Substitutions in a nanobody designed against a DUF4156 domain protein

The target was a DUF4156 domain-containing protein from a Burkholderiaceae bacterium, and the binder was a 124-residue nanobody.

Target sequence: MKKPTKLLLGLMCATPLVASAVTHYTVAHTRIHGQDVIIFPVSGKMKAVPSSDKEALVRGLTRCANSAGLSGRAVIAWPNHNGTVGAYGPKKVIPHFETINMNWVTQRVNKKLACD

Starting design: QVQLQESGGGLVQAGESLRLSCAASGGTFIIAAMGWFRQAPGKEREFVASINLDNGKTYAMDFVKGRFTISRDNSKNTLYLQMNSLKPEDTAVYYCAASNDYDRETSADWVAYWGQGTQVTVSS

Backbone model:
Amino acid sequence: MKKPTKLLLGLMCATPLVASAVTHYTVAHTRIHGQDVIIFPVSGKMKAVPSSDKEALVRGLTRCANSAGLSGRAVIAWPNHNGTVGAYGPKKVIPHFETINMNWVTQRVNKKLACD
Amino acid sequence: QVQLQESGGGLVQAGESLRLSCAASGGTFIIAAMGWFRQAPGKEREFVASINLDNGKTYAMDFVKGRFTISRDNSKNTLYLQMNSLKPEDTAVYYCAASNDYDRETSADWVAYWGQGTQVTVSS
Repeated sequence: MKKPTKLLLGLMCATPLVASAVTHYTVAHTRIHGQDVIIFPVSGKMKAVPSSDKEALVRGLTRCANSAGLSGRAVIAWPNHNGTVGAYGPKKVIPHFETINMNWVTQRVNKKLACD
Repeated sequence: QVQLQESGGGLVQAGESLRLSCAASGGTFIIAAMGWFRQAPGKEREFVASINLDNGKTYAMDFVKGRFTISRDNSKNTLYLQMNSLKPEDTAVYYCAASNDYDRETSADWVAYWGQGTQVTVSS
């Protein structure tokens, strides 16, 4: 039993249902050089994903994080084979990722998100 | 949507071995680590072992080192936990776990995805 739901649970038979895949993330919400960022550590396989797909992903992740009350822009970050960090996101923060390893990111993980 | 399905649990006698499997679907570019947790009755979920899916490095808790081995198949869609020299104290529900985070998955709070669990019961 629960709380009363405010509303309208009517399911319209004529309305098509769009199934969404929900992706869960653990993320680092932090600040780099005065800019709020939400850093999404991801698999190193991300390196091979086309830049246009990375751009679309980052845009969607930014919207997801902002809707959950996390200010700033999303950055996806992944390990390269040589131990450096690849990243995609706002141009201003990308050079920072050239100076760190993935431990820097994982030590700052502090939030969970569910994104459509 | 990422889904994790465990199998291979059951009832065994102390000293015997058991191999757990976890089939994963979805999350190909997102999931960077997988692992196993367990929960005995009345206790919190506790970390058992994990593997970094990008470099294959593994971590295991001291209480299972030398007895349990985490591994994955070549397709990297299936995670295994080989459990040898089982003791009654290993009796628990074993959960497959996955995360986009590369840190060791020693806290349940950082896990992004859970399986449904598979029961392991070790009788004396």

Every structure and binding outcome described here was computed, and none was measured. Numbering runs sequentially along each chain and does not follow an antibody scheme. Target residues are labelled as such, and all others belong to the binder.

The starting design met the target with all three of its binding loops, or CDRs. In CDR1, Phe29 formed a backbone-to-backbone hydrogen bond with target Ser43 and rested against target Lys45 and Val49, while Ile30 lay on target Tyr25. In CDR2, Asp54 hydrogen-bonded to target Ser43 and Gly44 and touched target Pro79.

CDR3 covered the most ground. Asn100 bonded to the backbone of target Thr26 and Pro41, Tyr102 reached target Pro79, and Asp101 and Asp103 leaned on the helical target residue Thr106. Trp110 lay against target Val109 and Asn110, while Asp109 and Val111 made backbone hydrogen bonds to target Lys112. Ala112 and Tyr113 met a strand at target His24. This design was the first baseline, meaning the best design so far, on which each candidate was built and against which it was judged.

1. Val111 to Thr made the modelled interaction much weaker. Valine had bonded to target Lys112 through its backbone, but with threonine the binder could not be placed reliably. The two side chains have nearly the same shape, so exchanging a methyl for a hydroxyl may have disturbed nonpolar packing that supported CDR3.

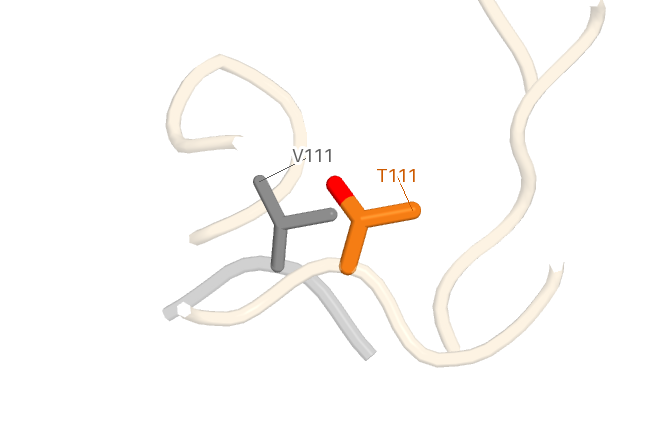
Val111 to Thr, with the old side chain gray and the new one orange; target residues, blue in these close-ups, are too distant to appear here. The close-ups each come from a single predicted structure, whose polar contacts are dashed; only those that persist from model to model count as bonds in the text.

2. Ala32 to Leu was predicted to be strongly deleterious. This CDR1 alanine had only grazed target Val42 and Ser43, and the candidate yielded no dependable complex. A small residue with little contact need not have room to grow, and leucine probably crowded the loop or the target.

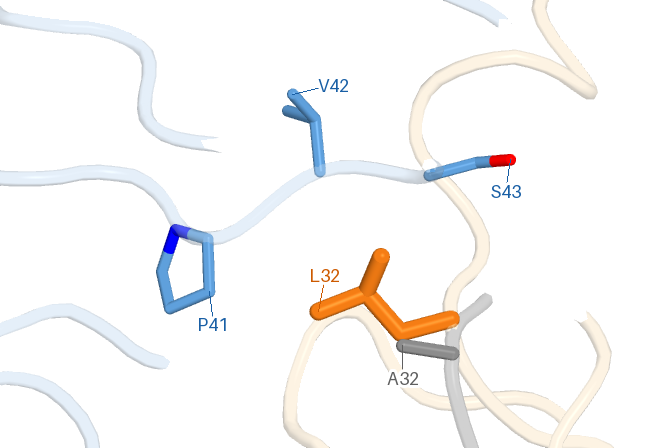
Ala32 to Leu beside target Pro41, Val42 and Ser43.

3. Asp101 to Asn and Asp109 to Glu, both in CDR3, strengthened the modelled interaction and were carried forward. Asn101 kept the contact with target Thr106 and added target Val109, while Glu109 preserved the backbone bond to target Lys112. Trp110 also gained contacts with target Thr26 and Lys111. A neutral amide may be easier to bury beside a valine than a carboxylate, although neither substitution was tested alone.

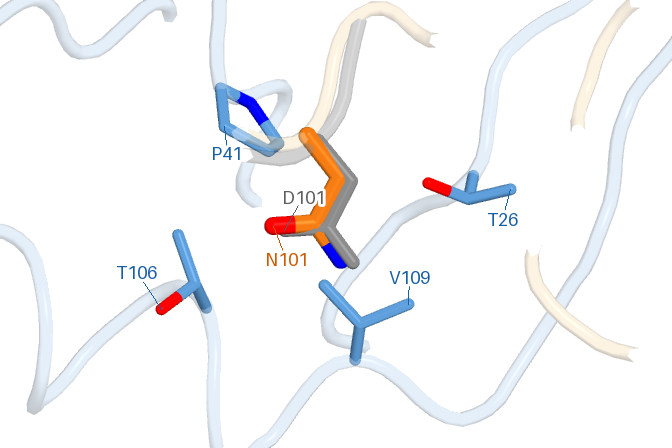
Asp101 to Asn with target Thr26, Pro41, Thr106 and Val109.

4. With Ile31 to Leu and Asp54 to Trp, the modelled interaction became far weaker. Ile31 had scarcely met target Ser43, whereas Asp54 had hydrogen-bonded to it and to the backbone of target Gly44. No reliable pose emerged. Replacing a small hydrogen-bond acceptor with a bulky indole was a plausible cause, but the two changes could not be separated.

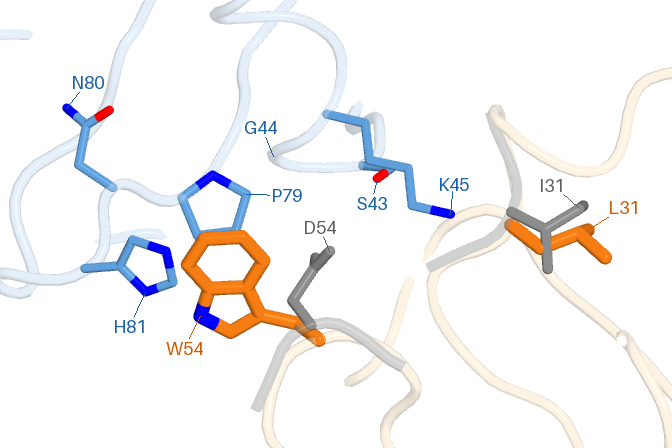
Asp54 to Trp and Ile31 to Leu near target Ser43, Gly44, Pro79 and His81.

5. Asp54 to Tyr with Tyr113 to Phe was predicted to be neutral, so the baseline stayed. Tyr54 gave up the bonds to target Ser43 and Gly44 but formed others with target Asn80 and His81. Phe113, lacking the hydroxyl, lost the bond to the backbone of target His24, yet still lay against that residue and reached target Thr23. Ile30 lost a backbone bond to target Ser43. Gains and losses appeared to balance.

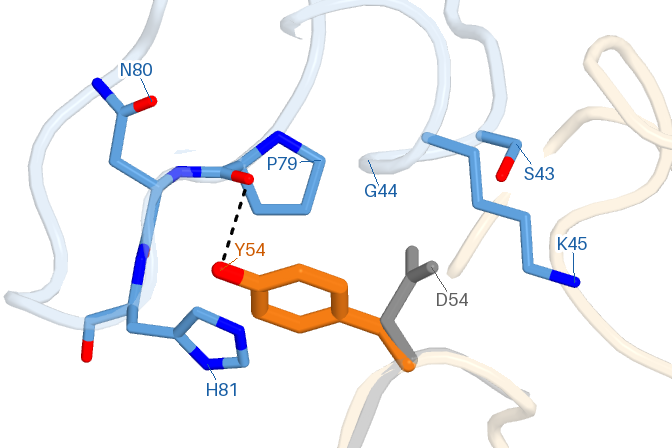
Asp54 to Tyr among target Ser43, Gly44, Pro79, Asn80 and His81.

6. Thr28 to Ile, Ala32 to Ser and Ala112 to Leu were together predicted to be beneficial, and all entered the baseline. Where alanine had met only target His24, Leu112 extended along the strand to target Tyr25 and Thr26. Ile28 gained a backbone bond to target Ser43, although Ile30 lost its own and Asp54 lost its packing there. Ser32 remained peripheral, and its small size fitted the crowding explanation for leucine at that position. Broader coverage of the strand may have helped, but the credit belonged to the group.

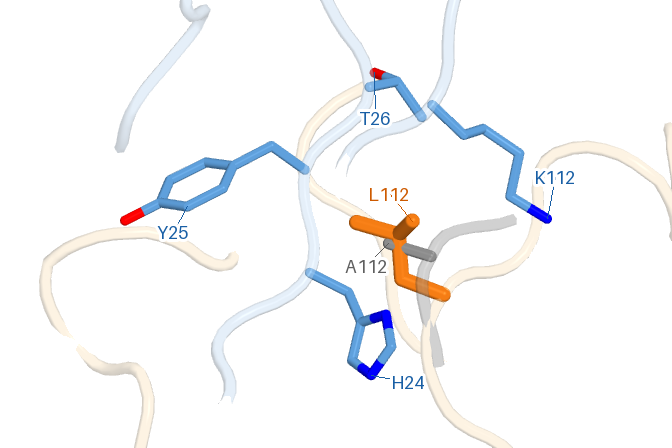
Ala112 to Leu with target His24, Tyr25, Thr26 and Lys112.

7. Ile30 to Thr, Tyr102 to Met and Tyr113 to Ser sharply weakened the modelled interaction. In the baseline, Ile30 and Tyr113 had covered target Tyr25 and His24 respectively, while Tyr102 only brushed the region around target Asn103. The candidate could not be positioned with confidence. Smaller polar side chains at 30 and 113 probably left too little surface to meet those target rings.

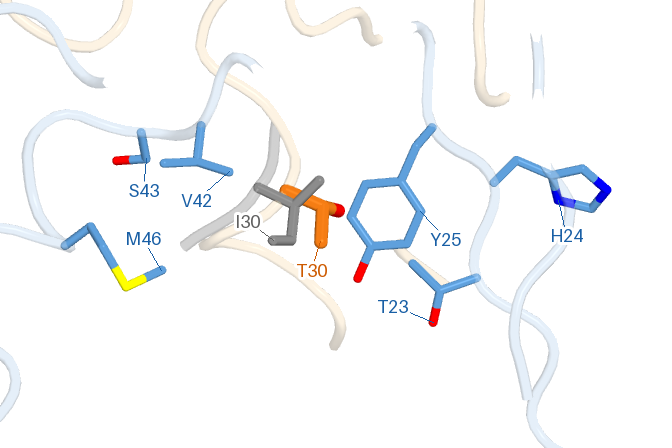
Ile30 to Thr near target Thr23, Tyr25, Val42 and Met46.

8. Ile28 to Trp combined with Tyr113 to Arg was predicted to be highly deleterious. Trp28 retained the backbone bond to target Ser43 without adding anything, and Arg113 held no stable contact in place of tyrosine's hold on target His24. Arg104 also lost a bond to the backbone of target Val109. A flexible, charged chain seemed a poor replacement for the ring, though tryptophan may have contributed.

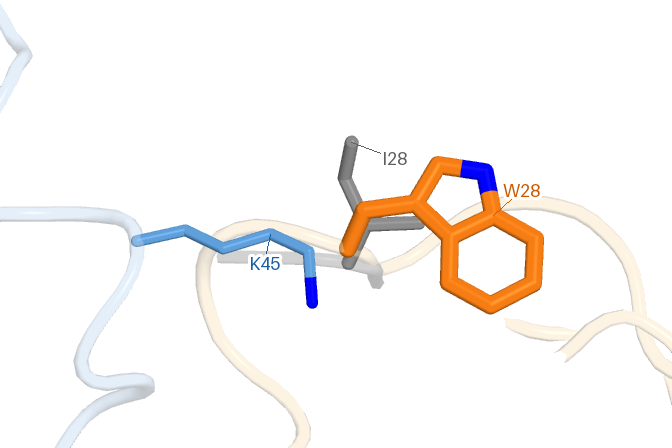
Ile28 to Trp beside target Lys45.

9. After Phe29 to Asp and Asp103 to Tyr, the modelled interaction was much weaker. Asp29 kept the backbone bond to target Ser43 but lost the packing against target Lys45, Met46 and Val49. Tyr103 only skimmed target Thr106 and Gln107, where aspartate had sat closely. Despite its lysine, the patch facing position 29 appeared to prefer a nonpolar partner, which is reasonable because much of a lysine side chain is hydrocarbon.

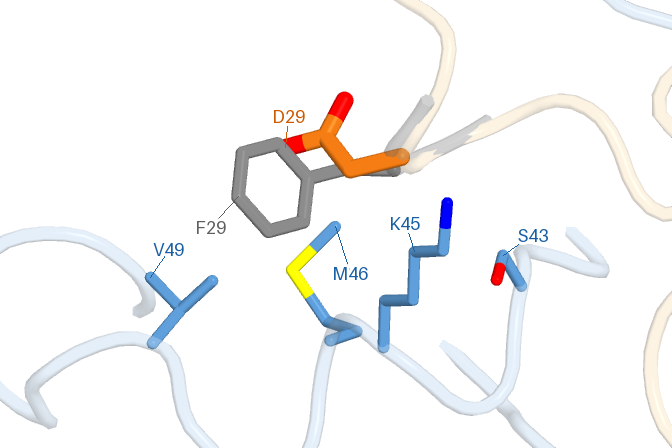
Phe29 to Asp with target Ser43, Lys45, Met46 and Val49.

10. Val111 to Ile and Tyr113 to Phe left the modelled interaction essentially unchanged and were not kept. Ile111, like valine in this baseline, made only glancing contact with target Lys112, and its tolerance fitted a need for nonpolar character. Phe113 again lost the hydrogen bond but stayed against target His24, this time also meeting target Val22. The ring thus seemed more important than its hydroxyl.

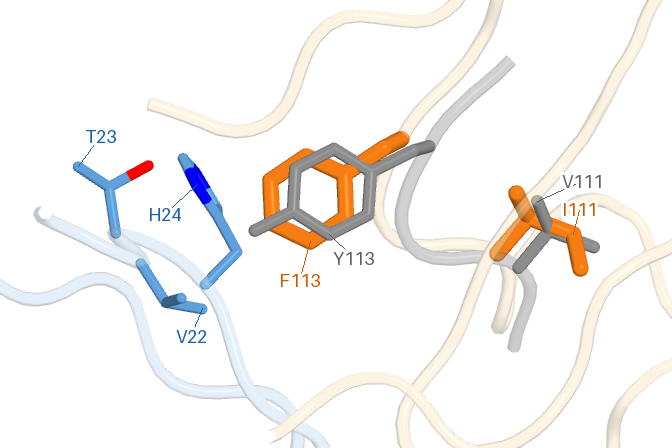
Tyr113 to Phe and Val111 to Ile, shown with target Val22, Thr23 and His24.

11. Phe29 to Met, Ile31 to Leu and Asn101 to Ile were predicted to be neutral, leaving the baseline in place. Met29 held target Lys45 and Met46 but lost target Val49, and Leu31 stayed marginal. Ile101 left target Thr26, kept target Val109 and added target Pro41 and Thr106, while neighbouring CDR3 residues lost some hydrogen bonds and gained others. The tolerance of Leu31 here pointed to Trp54 as the likelier problem in candidate 4.

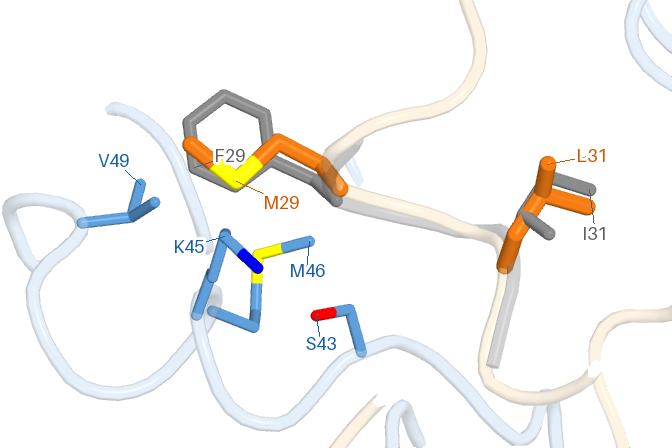
Phe29 to Met and Ile31 to Leu near target Ser43, Lys45, Met46 and Val49.

12. Tyr102 to Thr with Tyr113 to Asn greatly weakened the modelled interaction. Position 102 made only faint contact before and after. Asn113, however, had no lasting hold on target His24, and Asn100 slipped off target Tyr25. This added support for an aromatic residue at 113, without excluding a structural role for Tyr102.

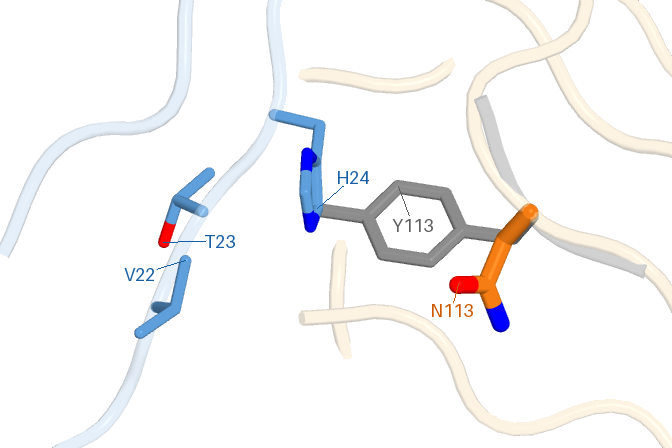
Tyr113 to Asn beside target Val22, Thr23 and His24.

13. For Phe29 to Tyr and Ser99 to Glu, the prediction was strongly deleterious. Tyr29 reproduced phenylalanine's contacts, while Glu99 lost serine's light touch on target Thr26. Nearby, Asn100, Asn101 and Asp103 lost packing against target Thr26, Val109 and Thr106 respectively. The location of these losses suggested that the larger, charged residue at 99 had unsettled CDR3.

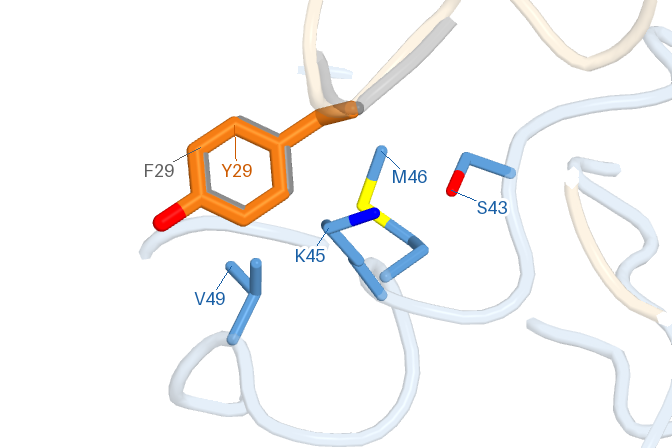
Phe29 to Tyr with target Ser43, Lys45, Met46 and Val49.

14. Ile30 to Leu and Asp103 to Glu produced a far weaker modelled interaction. Leu30 still met target Tyr25, and Glu103 kept target Thr106 while losing target Gln107. Ile28 lost its bond to target Ser43, and Phe29 its contact with target Val49. These modest changes did not fully explain so large a drop, though branching and chain length may matter at these sites.

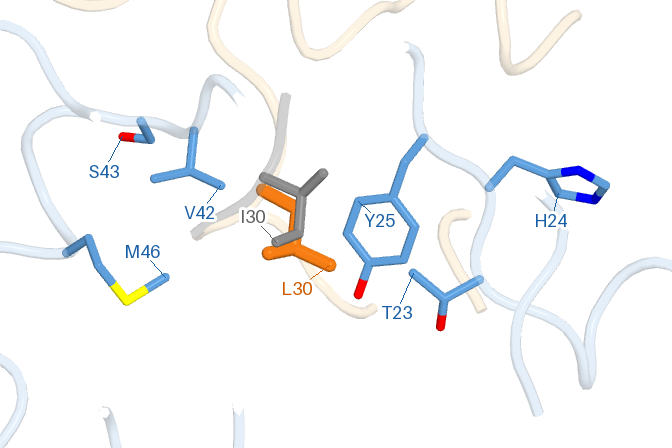
Ile30 to Leu near target Thr23, Tyr25, Val42 and Met46.

15. Phe29 to Leu, Asp103 to Glu and Tyr113 to Arg were predicted to be severely deleterious. Leu29 preserved phenylalanine's contacts, and Glu103 stayed on target Thr106 while exchanging target Gln107 for target Asn103. Arg113 again failed to engage target His24. Both Glu103 and Arg113 had appeared in earlier unfavorable candidates, so either could have been responsible.

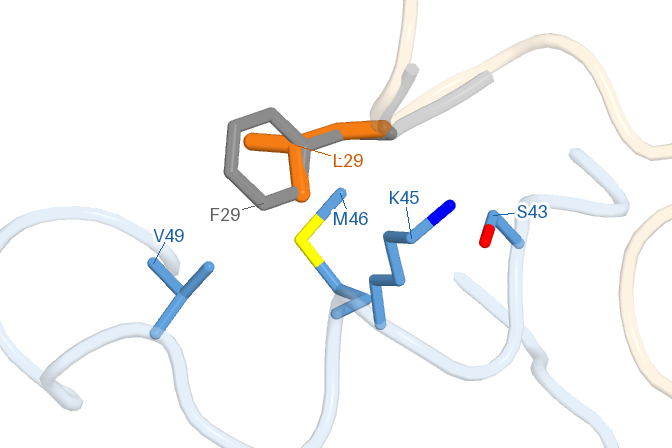
Phe29 to Leu with target Ser43, Lys45, Met46 and Val49.

16. Asn100 to Ser together with Asn101 to Lys made the modelled interaction much weaker. Asn100 had bridged target Thr26 and Pro41 with hydrogen bonds, and Asn101 had nestled against target Thr26 and Val109. No trustworthy pose remained. Serine was perhaps too short to make the bridge, and lysine may have forced a charge into a confined space.

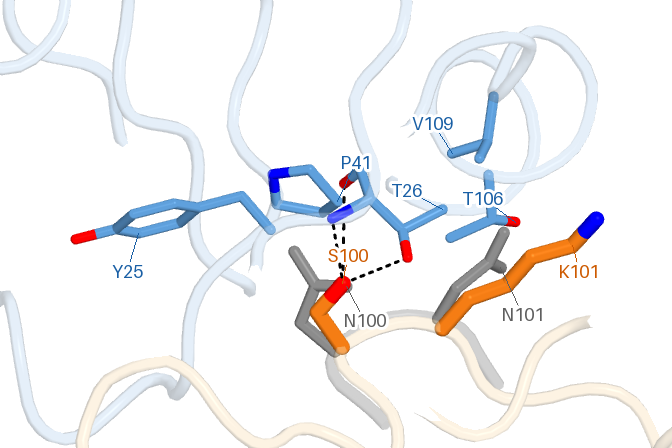
Asn100 to Ser and Asn101 to Lys among target Tyr25, Thr26, Pro41, Thr106 and Val109.

17. Glu105 to Ile strengthened the modelled interaction and joined the baseline. Neither side chain made steady contact with the target. However, Asn101 and Asp103 gained hydrogen bonds to target Thr106, and Asp54 regained its packing on target Ser43. The benefit was therefore probably indirect, with the branched, uncharged residue favoring a CDR3 shape that positioned its neighbours better.

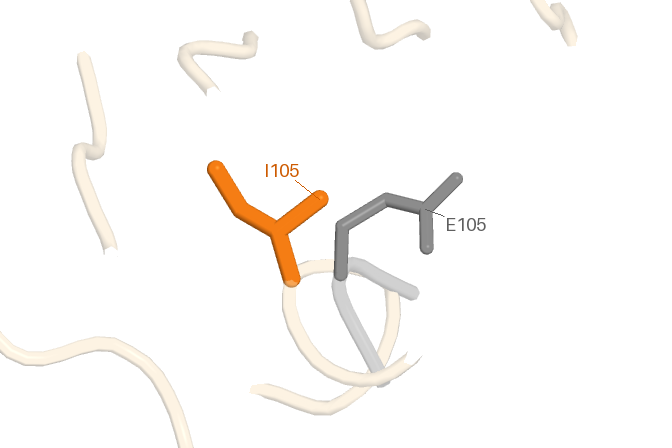
Glu105 to Ile, with no target residue near enough to be drawn.

18. Phe29 to Pro, Asn101 to Tyr and Leu112 to Met were predicted to be strongly deleterious. Pro29 kept the nonpolar contacts but lost the backbone bond to target Ser43, as might be expected of a residue with no backbone NH. Tyr101 traded hydrogen bonds to target Thr26 and Thr106 for packing. Met112 kept target Tyr25 and reached target Thr23, but left target His24, Thr26 and Lys112. The binder shifted on the target, and the new packing apparently did not repay the lost bonds.

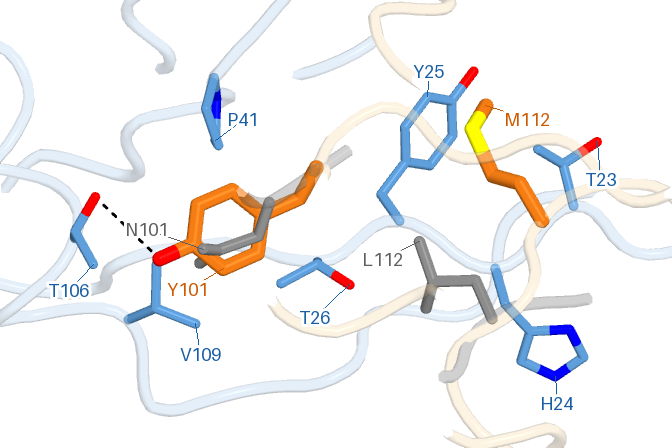
Asn101 to Tyr and Leu112 to Met with target Thr23 through Thr26, Pro41, Thr106 and Val109.

The best design overall was candidate 17. It carried Thr28 to Ile, Ala32 to Ser, Asp101 to Asn, Glu105 to Ile, Asp109 to Glu and Ala112 to Leu. Its modelled interaction was far stronger than that of the starting design, and its interface was predicted with confidence.

Final design: QVQLQESGGGLVQAGESLRLSCAASGGIFIISAMGWFRQAPGKEREFVASINLDNGKTYAMDFVKGRFTISRDNSKNTLYLQMNSLKPEDTAVYYCAASNNYDRITSAEWVLYWGQGTQVTVSS

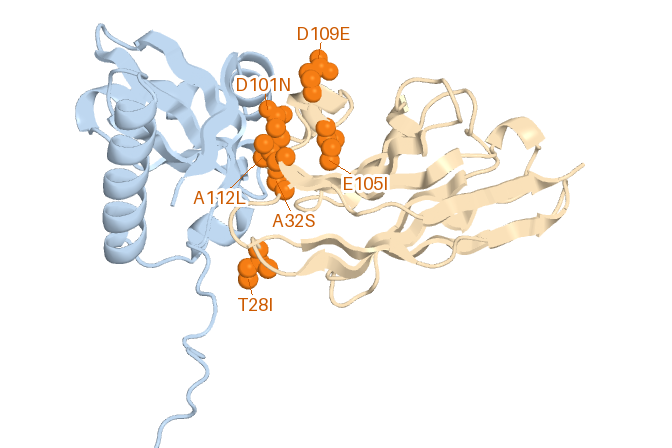
The whole final complex, with the target pale blue, the binder pale orange and side chains that differ from the start as orange spheres.

The predictions favored a binder that covered the target strand from Thr23 to Thr26 with nonpolar and aromatic side chains: Ile30, Leu112 and Tyr or Phe at 113, with Trp110 linking that strand to target Val109 through Lys112. Beside these, they favored compact hydrogen-bonding residues, with Asn100 bridging target Thr26 and Pro41, and Asn101 and Asp103 engaging target Thr106, although Ile was tolerated at 101. Arg104 added bonds to the nearby target backbone. Position 29 was best served by a hydrophobic residue, such as Phe or Met, that kept its backbone bond to target Ser43. Position 54 accommodated Asp or Tyr, each with its own hydrogen bonds.

At the margins, the predictions favored a small residue at 32, Val or Ile at 111, and Ile over Glu at 105. The clearest things to avoid were Leu32 and Thr111, each tested alone. On the less certain evidence of combined substitutions, the predictions also disfavored removing the ring at 113, enlarging Asp103, replacing Ile30 or Asn100, and introducing Asp or Pro at 29, Trp at 54, Glu at 99, or Lys or Tyr at 101.